# Mutational series of an antibody Fv against a Streptomyces nucleic acid-binding protein

The target is a nucleic acid-binding protein from Streptomyces.

Target sequence: MATTYEFPSDLLAGQEELHQVRAELSALLKRLPWSVEPMDGFSDDTGWRKVERPASPGWTEDEQAEVEKLRRREHELAVFVSTHRFWAEVAAADRMDARSRLKHAHEKAAEE

Starting Fv: VH: QITLKESGPTLVKPTQTLTLTCTVSGFSLTDYSVHWIRQPPGKALEWLGVIWTLGYARYNAAFMSRLTITKDNSKNQVVLTMNNMDPVDTATYYCARFDVDLLALDYWGQGTLVTVSS VL: DIQMTQSPSSLSASVGDRVTITCKASQDSDILLAWYQQKPGKAPKLLIYDTSTLQTGVPDRFSGSGYGTDFTFTISSLQPEDIATYFCQQLGYGTWTFGQGTKLEIK

Computed backbone of the complex, before any changes:
């Protein structure tokens, strides 16, 4: 029988919100221009493969603030999770496995 | 301007419950966790606990049985409650802000001295 | 639980001297260390975070170093305004732990 962990409910809640914030941040970054600063586009078709990027208008001040707010929230939740007292109860050799199982706890429920 | 200020009684009798309020300004309790630390006269700093942005509290194991930390985000207030006070609990009580980018307590209140005596 | 042993407990030095204070953690726990200065009658003030990074507005005569369980705080050239007690602080699993402090006096 595989080892299972009884994660505290606050740790599970923190991890779930961390997943949601990371998803929100990822979606936001995909909608934003490829560079924070305004940059000219370029095209390089001289090699054995084509490299091309459009010009970027950069990010507005509001867009930069929104990303920073989400990054700070992500960092807060990551610290909340990583500093939980639960980890002191897990043998050091097992902590990487336990962290991986925490990260995937939501996915396991969804697959059923 | 970022500030924290502790308020509450400065004198309590043994066995009584202490309630202190930390009022914050210049930042949101939804963005930063707040810690309580005490310092007996002439002695070291002693961490009491934290209230996280999620609203969960964590406590120093030595105080868990008699310590409660709560907050009200809309009032910018963090409340410390400590039961069964004893003369050894005489100390200056501080609240301080934790900044996750620094992993440190970057702003402290001025502290309030609480004396526990008959 | 992690405990911090800070040494020396007190220290007396002359203006211009190099001052060194150490902290030792009881366990290695992937923890970042901060240093605080507390002047008499005042709240502590953050000087150094992340072991070696100076807080904004802190003079560059202050420095920190270390890894694992052994950490060092240095004042390269002691100034009269540096009279204070200095504390290290470590973040562990579920706890924030302070060293017992080093009281610095100037001759």
């Amino acid at each position: 029988m595989a080892t299972t962990y009884e994660f505290p409910s606050d740790l599970l809640a923190g991890q779930e919100e961390l997943h949601q914030v990371r998803a929100e941040l990822s979606a936001l970054l995909k909608r934003l221009p490829w560079s924070v600063e305004p940059m000219d586009g370029f095209s390089d078709d001289t090699g054995w493969r084509k490299v091309e990027r459009p010009a970027s208008p950069g990010w507005t001040e509001d867009e930069q603030a929104e990303v920073e707010k989400l990054r700070r929230r992500e960092h807060e939740l990551a610290v909340f999770v990583s500093t939980h007292r639960f980890w002191a109860e897990v043998a050091a050799a097992d902590r990487m496995d336990a962290r991986s199982r925490l990260k995937h706890a939501h996915e396991k429920a969804a697959e059923e | 301007q970022i500030t924290l200020k502790e308020s509450g009684p400065t004198l309590v009798k043994p066995t009584q419950t202490l309630t202190l309020t930390c009022t914050v300004s210049g930042f949101s309790l939804t963005d930063y966790s707040v810690h309580w630390i005490r310092q007996p006269p002439g002695k070291a700093l002693e961490w009491l606990g934290v209230i996280w942005t999620l609203g969960y509290a964590r406590y120093n194991a030595a105080f868990m049985s008699r310590l409660t930390i709560t907050k009200d985000n809309s009032k910018n207030q963090v409340v410390l409650t400590m039961n069964n006070m004893d003369p050894v609990d005489t100390a200056t009580y501080y609240c301080a802000r934790f900044d996750v980018d620094l992993l440190a307590l970057d702003y402290w209140g001025q502290g309030t001295l609480v004396t526990v005596s008959s | 639980d992690i405990q911090m042993t800070q040494s020396p407990s007190s220290l007396s030095a002359s203006v211009g001297d190099r001052v060194t204070i150490t902290c030792k953690a009881s366990q290695d726990s992937d923890i970042l260390l901060a240093w605080y200065q507390q002047k008499p009658g005042k709240a502590p003030k953050l000087l150094i975070y992340d072991t070696s990074t100076l807080q904004t507005g802190v003079p560059d005569r202050f420095s920190g170093s270390g890894y694992g369980t052994d950490f060092t705080f240095t004042i390269s050239s002691l100034q009269p305004e540096d009279i204070a007690t200095y504390f290290c602080q470590q973040l562990g699993y579920g706890t924030w732990t302070f060293g017992q402090g080093t009281k610095l006096e100037i001759k």

All structures and binding outcomes here are computational predictions, and none has been measured.

## Round 1

H:L54Q + H:Y56R is predicted to weaken binding greatly (H: and L: mark the heavy and light chains, target residues have no prefix, and each chain is numbered sequentially). In the parent sequence, these CDR-H2 residues both lie against F80, with H:L54 also meeting E17 and L77, and H:Y56 meeting D10. The variant cannot be placed reliably on the target. Polar and charged groups together may suit this largely hydrophobic patch poorly.

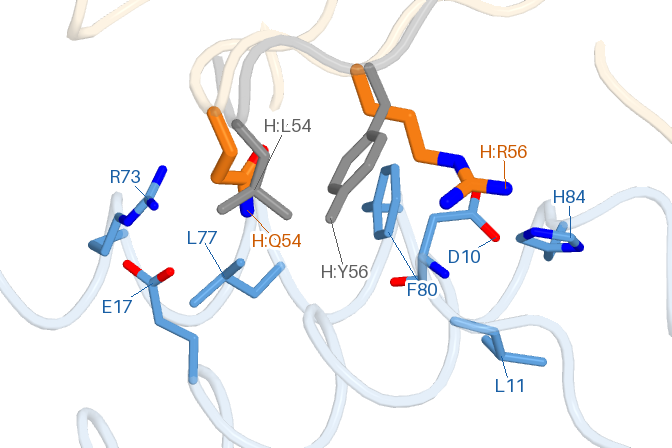
H:L54Q + H:Y56R overlaid on the parent pose near D10, E17, L77 and F80, with old side chains gray, new ones orange and target residues blue. Throughout, dashed lines are the polar contacts of just the one model drawn; the text goes by what most predictions agree on, which may be fewer bonds.

## Round 2

With H:F98V + H:V100I, predicted binding is sharply reduced. In CDR-H3, H:V100 sits against H75, E76 and V79, whereas H:F98 only grazes V79. No dependable binding mode emerges for the variant. Isoleucine may crowd the target helix, or the lost ring may have supported the loop.

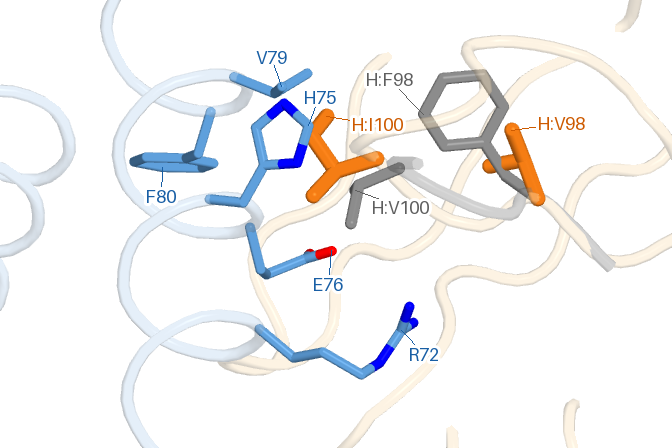
H:F98V + H:V100I overlaid on the parent pose beside H75, E76 and V79.

## Round 3

H:R58Y + L:Y93Q leaves predicted binding essentially unchanged, and the parent sequence is retained. H:Y58 keeps the arginine's packing against F80 and H84, but hydrogen bonds to D10 and H84 instead of F80 and T83. In CDR-L3, L:Q93 holds A88 while giving up T83 and W87. Either both mutations are tolerated or their effects cancel.

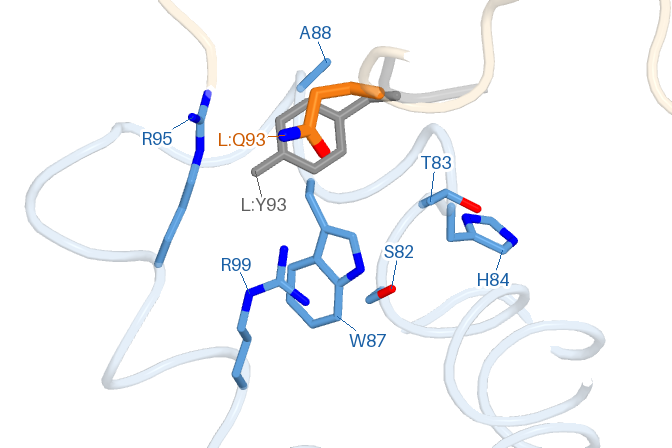
L:Y93Q with T83, W87 and A88.

## Round 4

L:G92N + L:G94N is predicted to impair binding severely. In the parent sequence, L:G92 just brushes T83, while the L:G94 backbone hydrogen bonds to R85 and the T83 backbone. The variant has no trustworthy placement. Such a close main-chain approach may leave little room for a side chain.

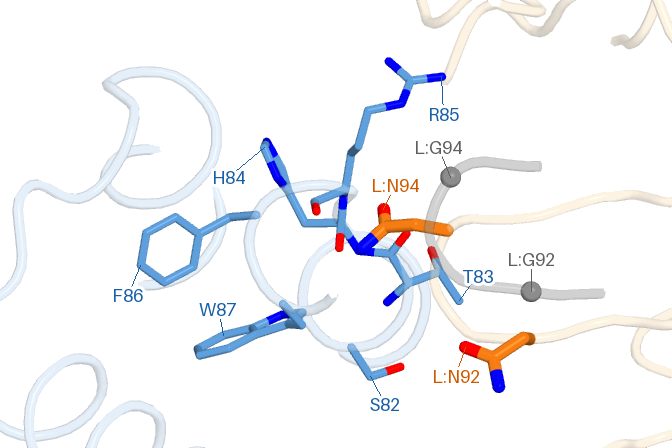
L:G92N + L:G94N superimposed on the parent pose near T83, H84 and R85.

## Round 5

Predicted binding is also much reduced by L:Y93I + L:G94S. The pair removes the ring lying against T83, W87 and A88 and again replaces the hydrogen-bonding glycine. The modelled complex is too uncertain to show new contacts, but even serine may be too bulky or restrictive in place of L:G94.

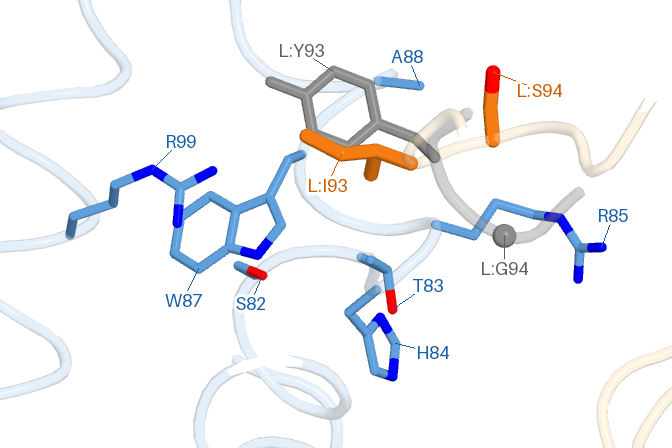
L:Y93I + L:G94S overlaid on the parent pose with T83, R85, W87 and A88.

## Round 6

H:R58N + L:Y93V is predicted to strengthen binding, and the variant becomes the parent sequence. H:N58 gives up the arginine's hydrogen bonds and packing, only skimming T83 and H84, while L:V93 keeps W87 and A88. Elsewhere, R85 gains a salt bridge with L:D1 and a hydrogen bond with L:T95, although the H:T53–R73, H:L54–F80 and H:V100–V79 contacts disappear. Removing a positive charge may make the binder more accommodating to R85, but neither mutation can be credited alone.

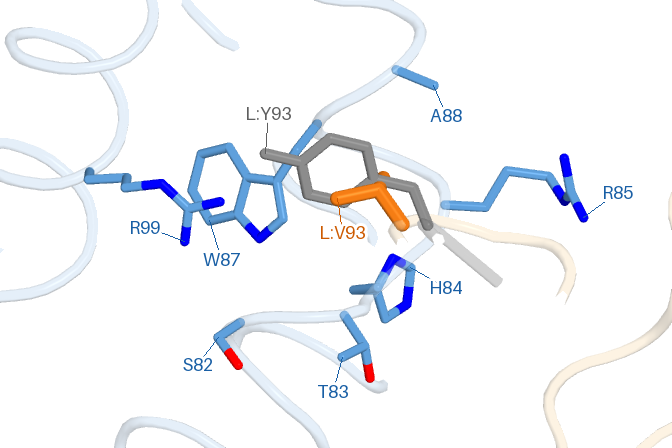
L:Y93V with T83, R85, W87 and A88.

## Round 7

H:W52K + H:D101W is predicted to weaken binding markedly relative to the new parent sequence. H:W52 spans E76, V79 and F80, and H:D101 forms salt bridges with R71 and R72, despite lying near the like-charged E68. The variant finds no convincing fit, plausibly because it loses both a broad aromatic surface and charge pairing.

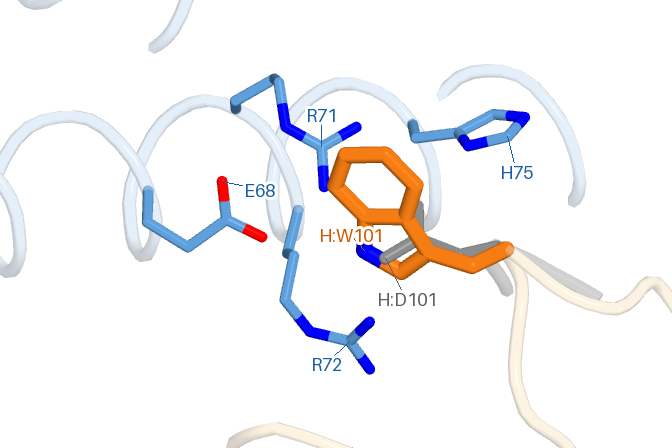
H:D101W overlaid on the parent pose among E68, R71, R72 and H75.

## Round 8

For H:L54D + H:D101T, predicted binding is greatly reduced. The first mutation puts a carboxylate where leucine meets the nonpolar L77, and the second removes the charge paired with R71 and R72. Either could be costly, and the variant's position on the target is unresolved.

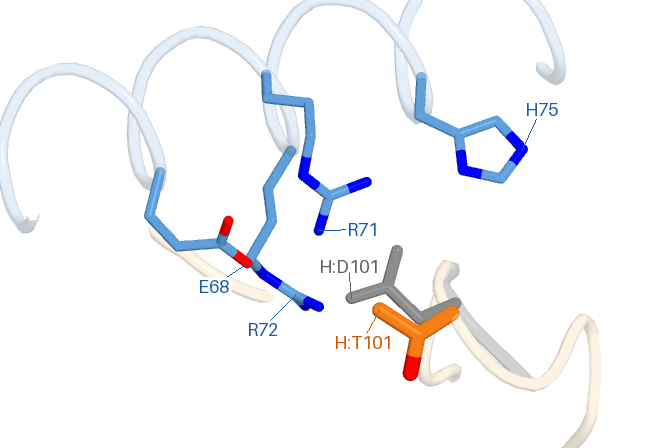
H:D101T superimposed on the parent pose near E68, R71 and R72.

## Round 9

H:W52Y + L:W96Y is predicted to impair binding substantially. H:Y52 keeps F80 and adds a hydrogen bond to T83, but no longer covers E76 or V79. L:Y96 makes only glancing contact with V79 and T83, whereas the tryptophan rests against T83. The binder shifts, losing the H:Y56–A13 and L:T95–R85 contacts. Shrinking both rings probably leaves this surface underfilled.

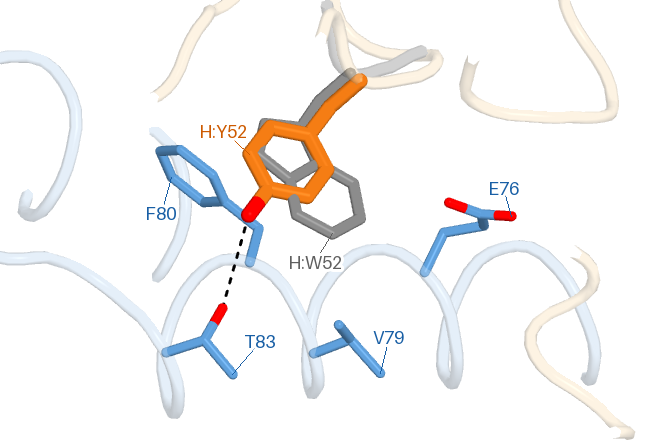
H:W52Y with E76, V79, F80 and T83.

## Round 10

H:W52V + H:D101Q brings a large reduction in predicted binding. No reliable complex is obtained, so the explanation rests on the old contacts. Valine is probably too small to cover E76, V79 and F80, and neutral glutamine cannot reproduce the salt bridges to R71 and R72.

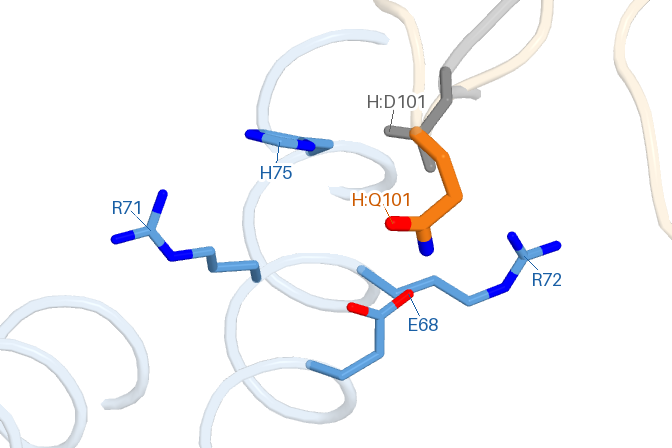
H:D101Q with E68, R71, R72 and H75.

## Round 11

H:T53S + L:G94R is predicted to weaken binding severely. Serine trims a methyl group from the residue lying against E76, while arginine adds bulk where the light chain meets the T83 backbone. The variant's placement is uncertain, but crowding would fit the other L:G94 replacements, and repulsion from R85 may add to it.

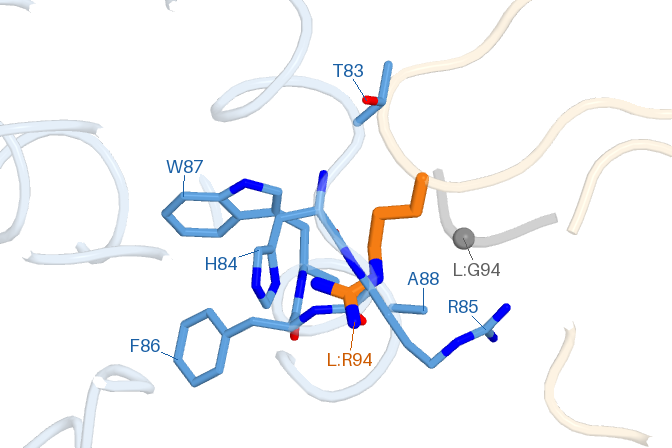
L:G94R overlaid on the parent pose beside T83, H84 and R85.

## Round 12

With H:L54T + L:V93T, predicted binding is reduced. H:T54 exchanges firm packing against L77 for marginal contact with E17, R73, L77 and F80, and L:T93 keeps W87 but loses A88. The H:T53–R73 hydrogen bond returns as the L:D1–R85 salt bridge breaks. Looser nonpolar packing may contribute to the decline.

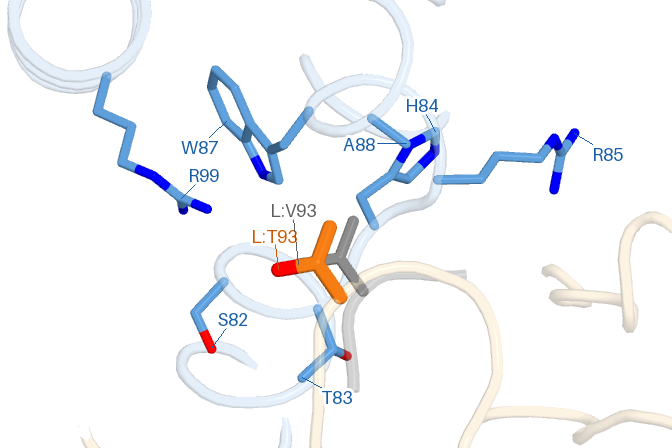
L:V93T with R85, W87 and A88.

## Round 13

H:W52Y + L:V93Y is predicted to impair binding. H:Y52 again trades E76 and V79 for a hydrogen bond to T83, while the restored L:Y93 keeps W87 and reaches R95 instead of A88. The H:T53–R73 and H:L54–F80 contacts reappear, apparently without making up the difference.

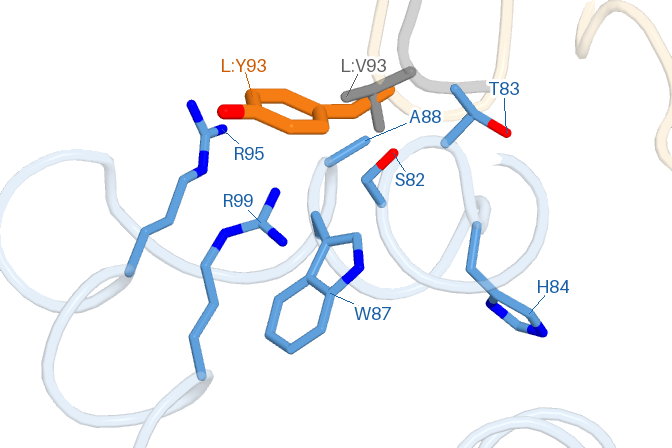
L:V93Y with W87, A88 and R95.

## Round 14

After H:W52Y + H:L54N, predicted binding is about the same, and neither mutation is carried forward. H:Y52 lies against F80 and hydrogen bonds to T83, while H:N54 only grazes R73, L77 and F80. H:N58 gains a hydrogen bond to the T83 backbone as L:G94 loses its own, and the L:T95–R85 bond also goes. Both positions can therefore change in this combination, though the contacts do not clearly explain why.

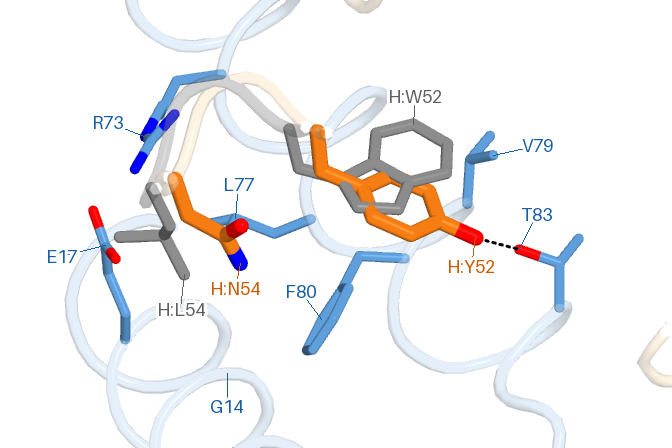
H:W52Y + H:L54N with R73, L77, V79, F80 and T83.

## Round 15

H:W52Y + H:V100H is predicted to weaken binding greatly. In the parent sequence, H:V100 fits against H75 and E76, and its backbone hydrogen bonds to H75. The variant yields no credible arrangement. Because H:W52Y is tolerated in round 14, suspicion falls on the larger, more polar histidine, although its effect is not isolated.

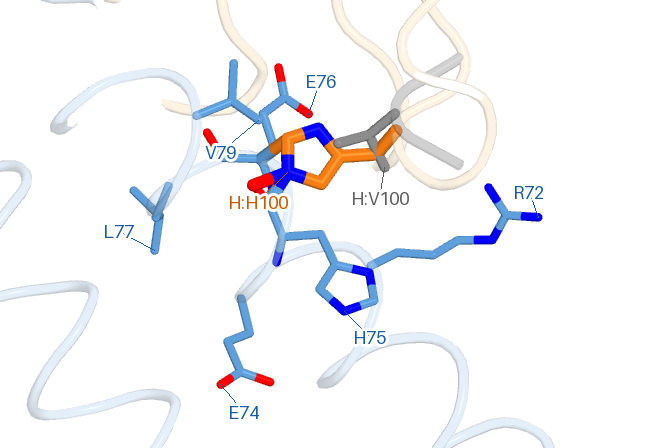
H:V100H with R72, H75, E76 and V79.

## Round 16

H:Y59K + L:G92T reduces predicted binding. H:K59 loses the backbone hydrogen bond to R85 and finds no lasting partner, while L:T92, like the glycine, hardly reaches T83. R85 also loses L:D1 and L:T95. This loosening around R85, perhaps driven by the added positive charge, seems to outweigh the regained H:T53–R73, H:L54–F80 and L:L91–T83 contacts.

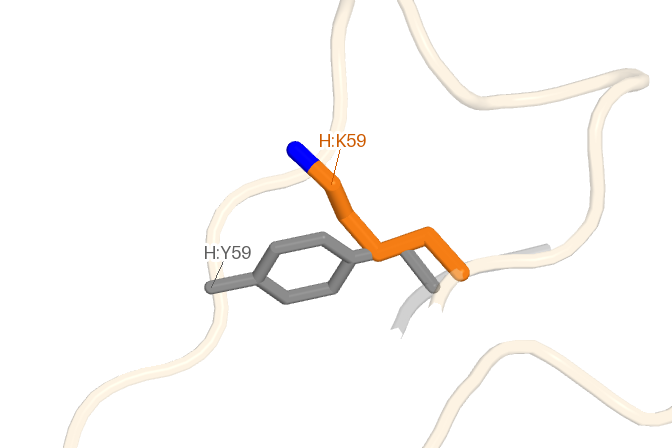
H:Y59K, with no target residue near enough to be drawn.

## Round 17

H:Y56F + H:A57L is predicted to improve binding, and both mutations are kept. H:Y56 contacts D10, A13 and F80, whereas H:F56 leaves D10 and settles against A13, G14, E17, L77 and F80. H:L57 remains peripheral, brushing F80 as well as D10. H:T53 gains a hydrogen bond to E76 and H:L54 meets R73, while the L:T95–R85 bond is lost. Removing the hydroxyl may let the ring sit more snugly against the helices, though H:A57L could also contribute.

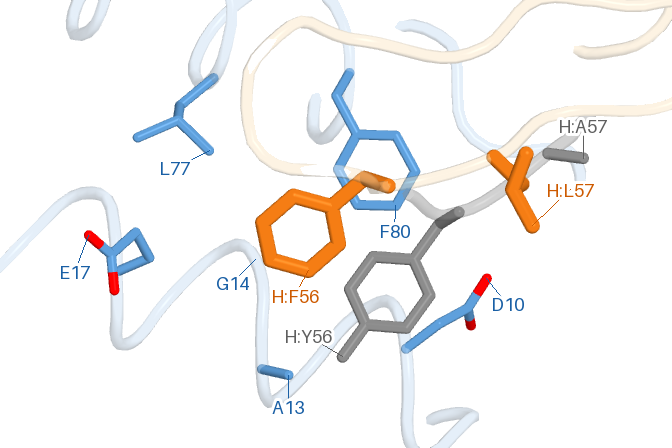
H:Y56F + H:A57L with D10, A13, G14, E17, L77 and F80.

## Best design and target preferences

The round 17 variant is the best overall. It carries H:Y56F + H:A57L + H:R58N + L:Y93V, and its predicted binding is greatly improved over the starting Fv.

Final Fv: VH: QITLKESGPTLVKPTQTLTLTCTVSGFSLTDYSVHWIRQPPGKALEWLGVIWTLGFLNYNAAFMSRLTITKDNSKNQVVLTMNNMDPVDTATYYCARFDVDLLALDYWGQGTLVTVSS VL: DIQMTQSPSSLSASVGDRVTITCKASQDSDILLAWYQQKPGKAPKLLIYDTSTLQTGVPDRFSGSGYGTDFTFTISSLQPEDIATYFCQQLGVGTWTFGQGTKLEIK

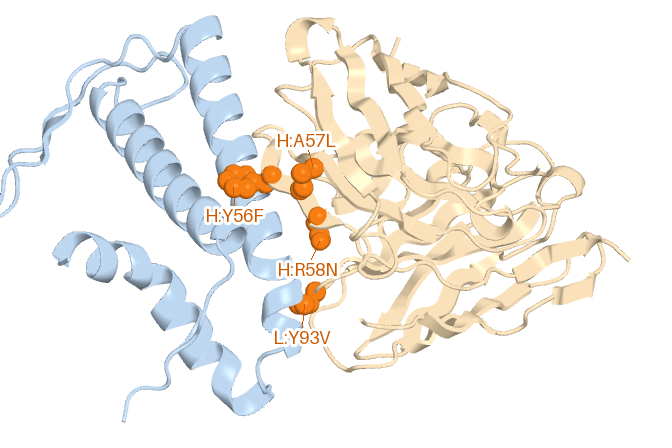
The final complex, with the target pale blue, the binder pale orange and side chains that differ from the start as orange spheres.

The final interface is modelled with confidence, but because every variant changes two residues, preferences at single positions remain inferences. The predictions favor aromatic and nonpolar CDR-H2 side chains over L77, V79 and F80. H:W52 covers E76, V79 and F80, H:L54 meets L77, and H:F56, paired with H:L57, extends the packing to A13, G14 and E17. Tyrosine at H:52 with asparagine at H:54 is a tolerated alternative in the one background tested.

Toward the basic K69 and R72, the predictions favor acidic partners: H:D31 pairs with K69, and H:D99 and H:D101 pair with R72, beside a compact H:V100. From T83 to A88, they favor neutral H:N58 and H:Y59 hydrogen bonding to R85, a small nonpolar L:V93 against W87 and A88, L:G94 at the T83 backbone, and L:W96 over V79 and T83.

The changes to avoid are replacing L:G94, removing the charge of H:D101 and enlarging H:V100, since every variant with one of them shows a large predicted loss of binding. The predictions also disfavor pairs that introduce charge at H:52, H:54, H:56 or H:59, or that shrink H:W52 and L:W96 together.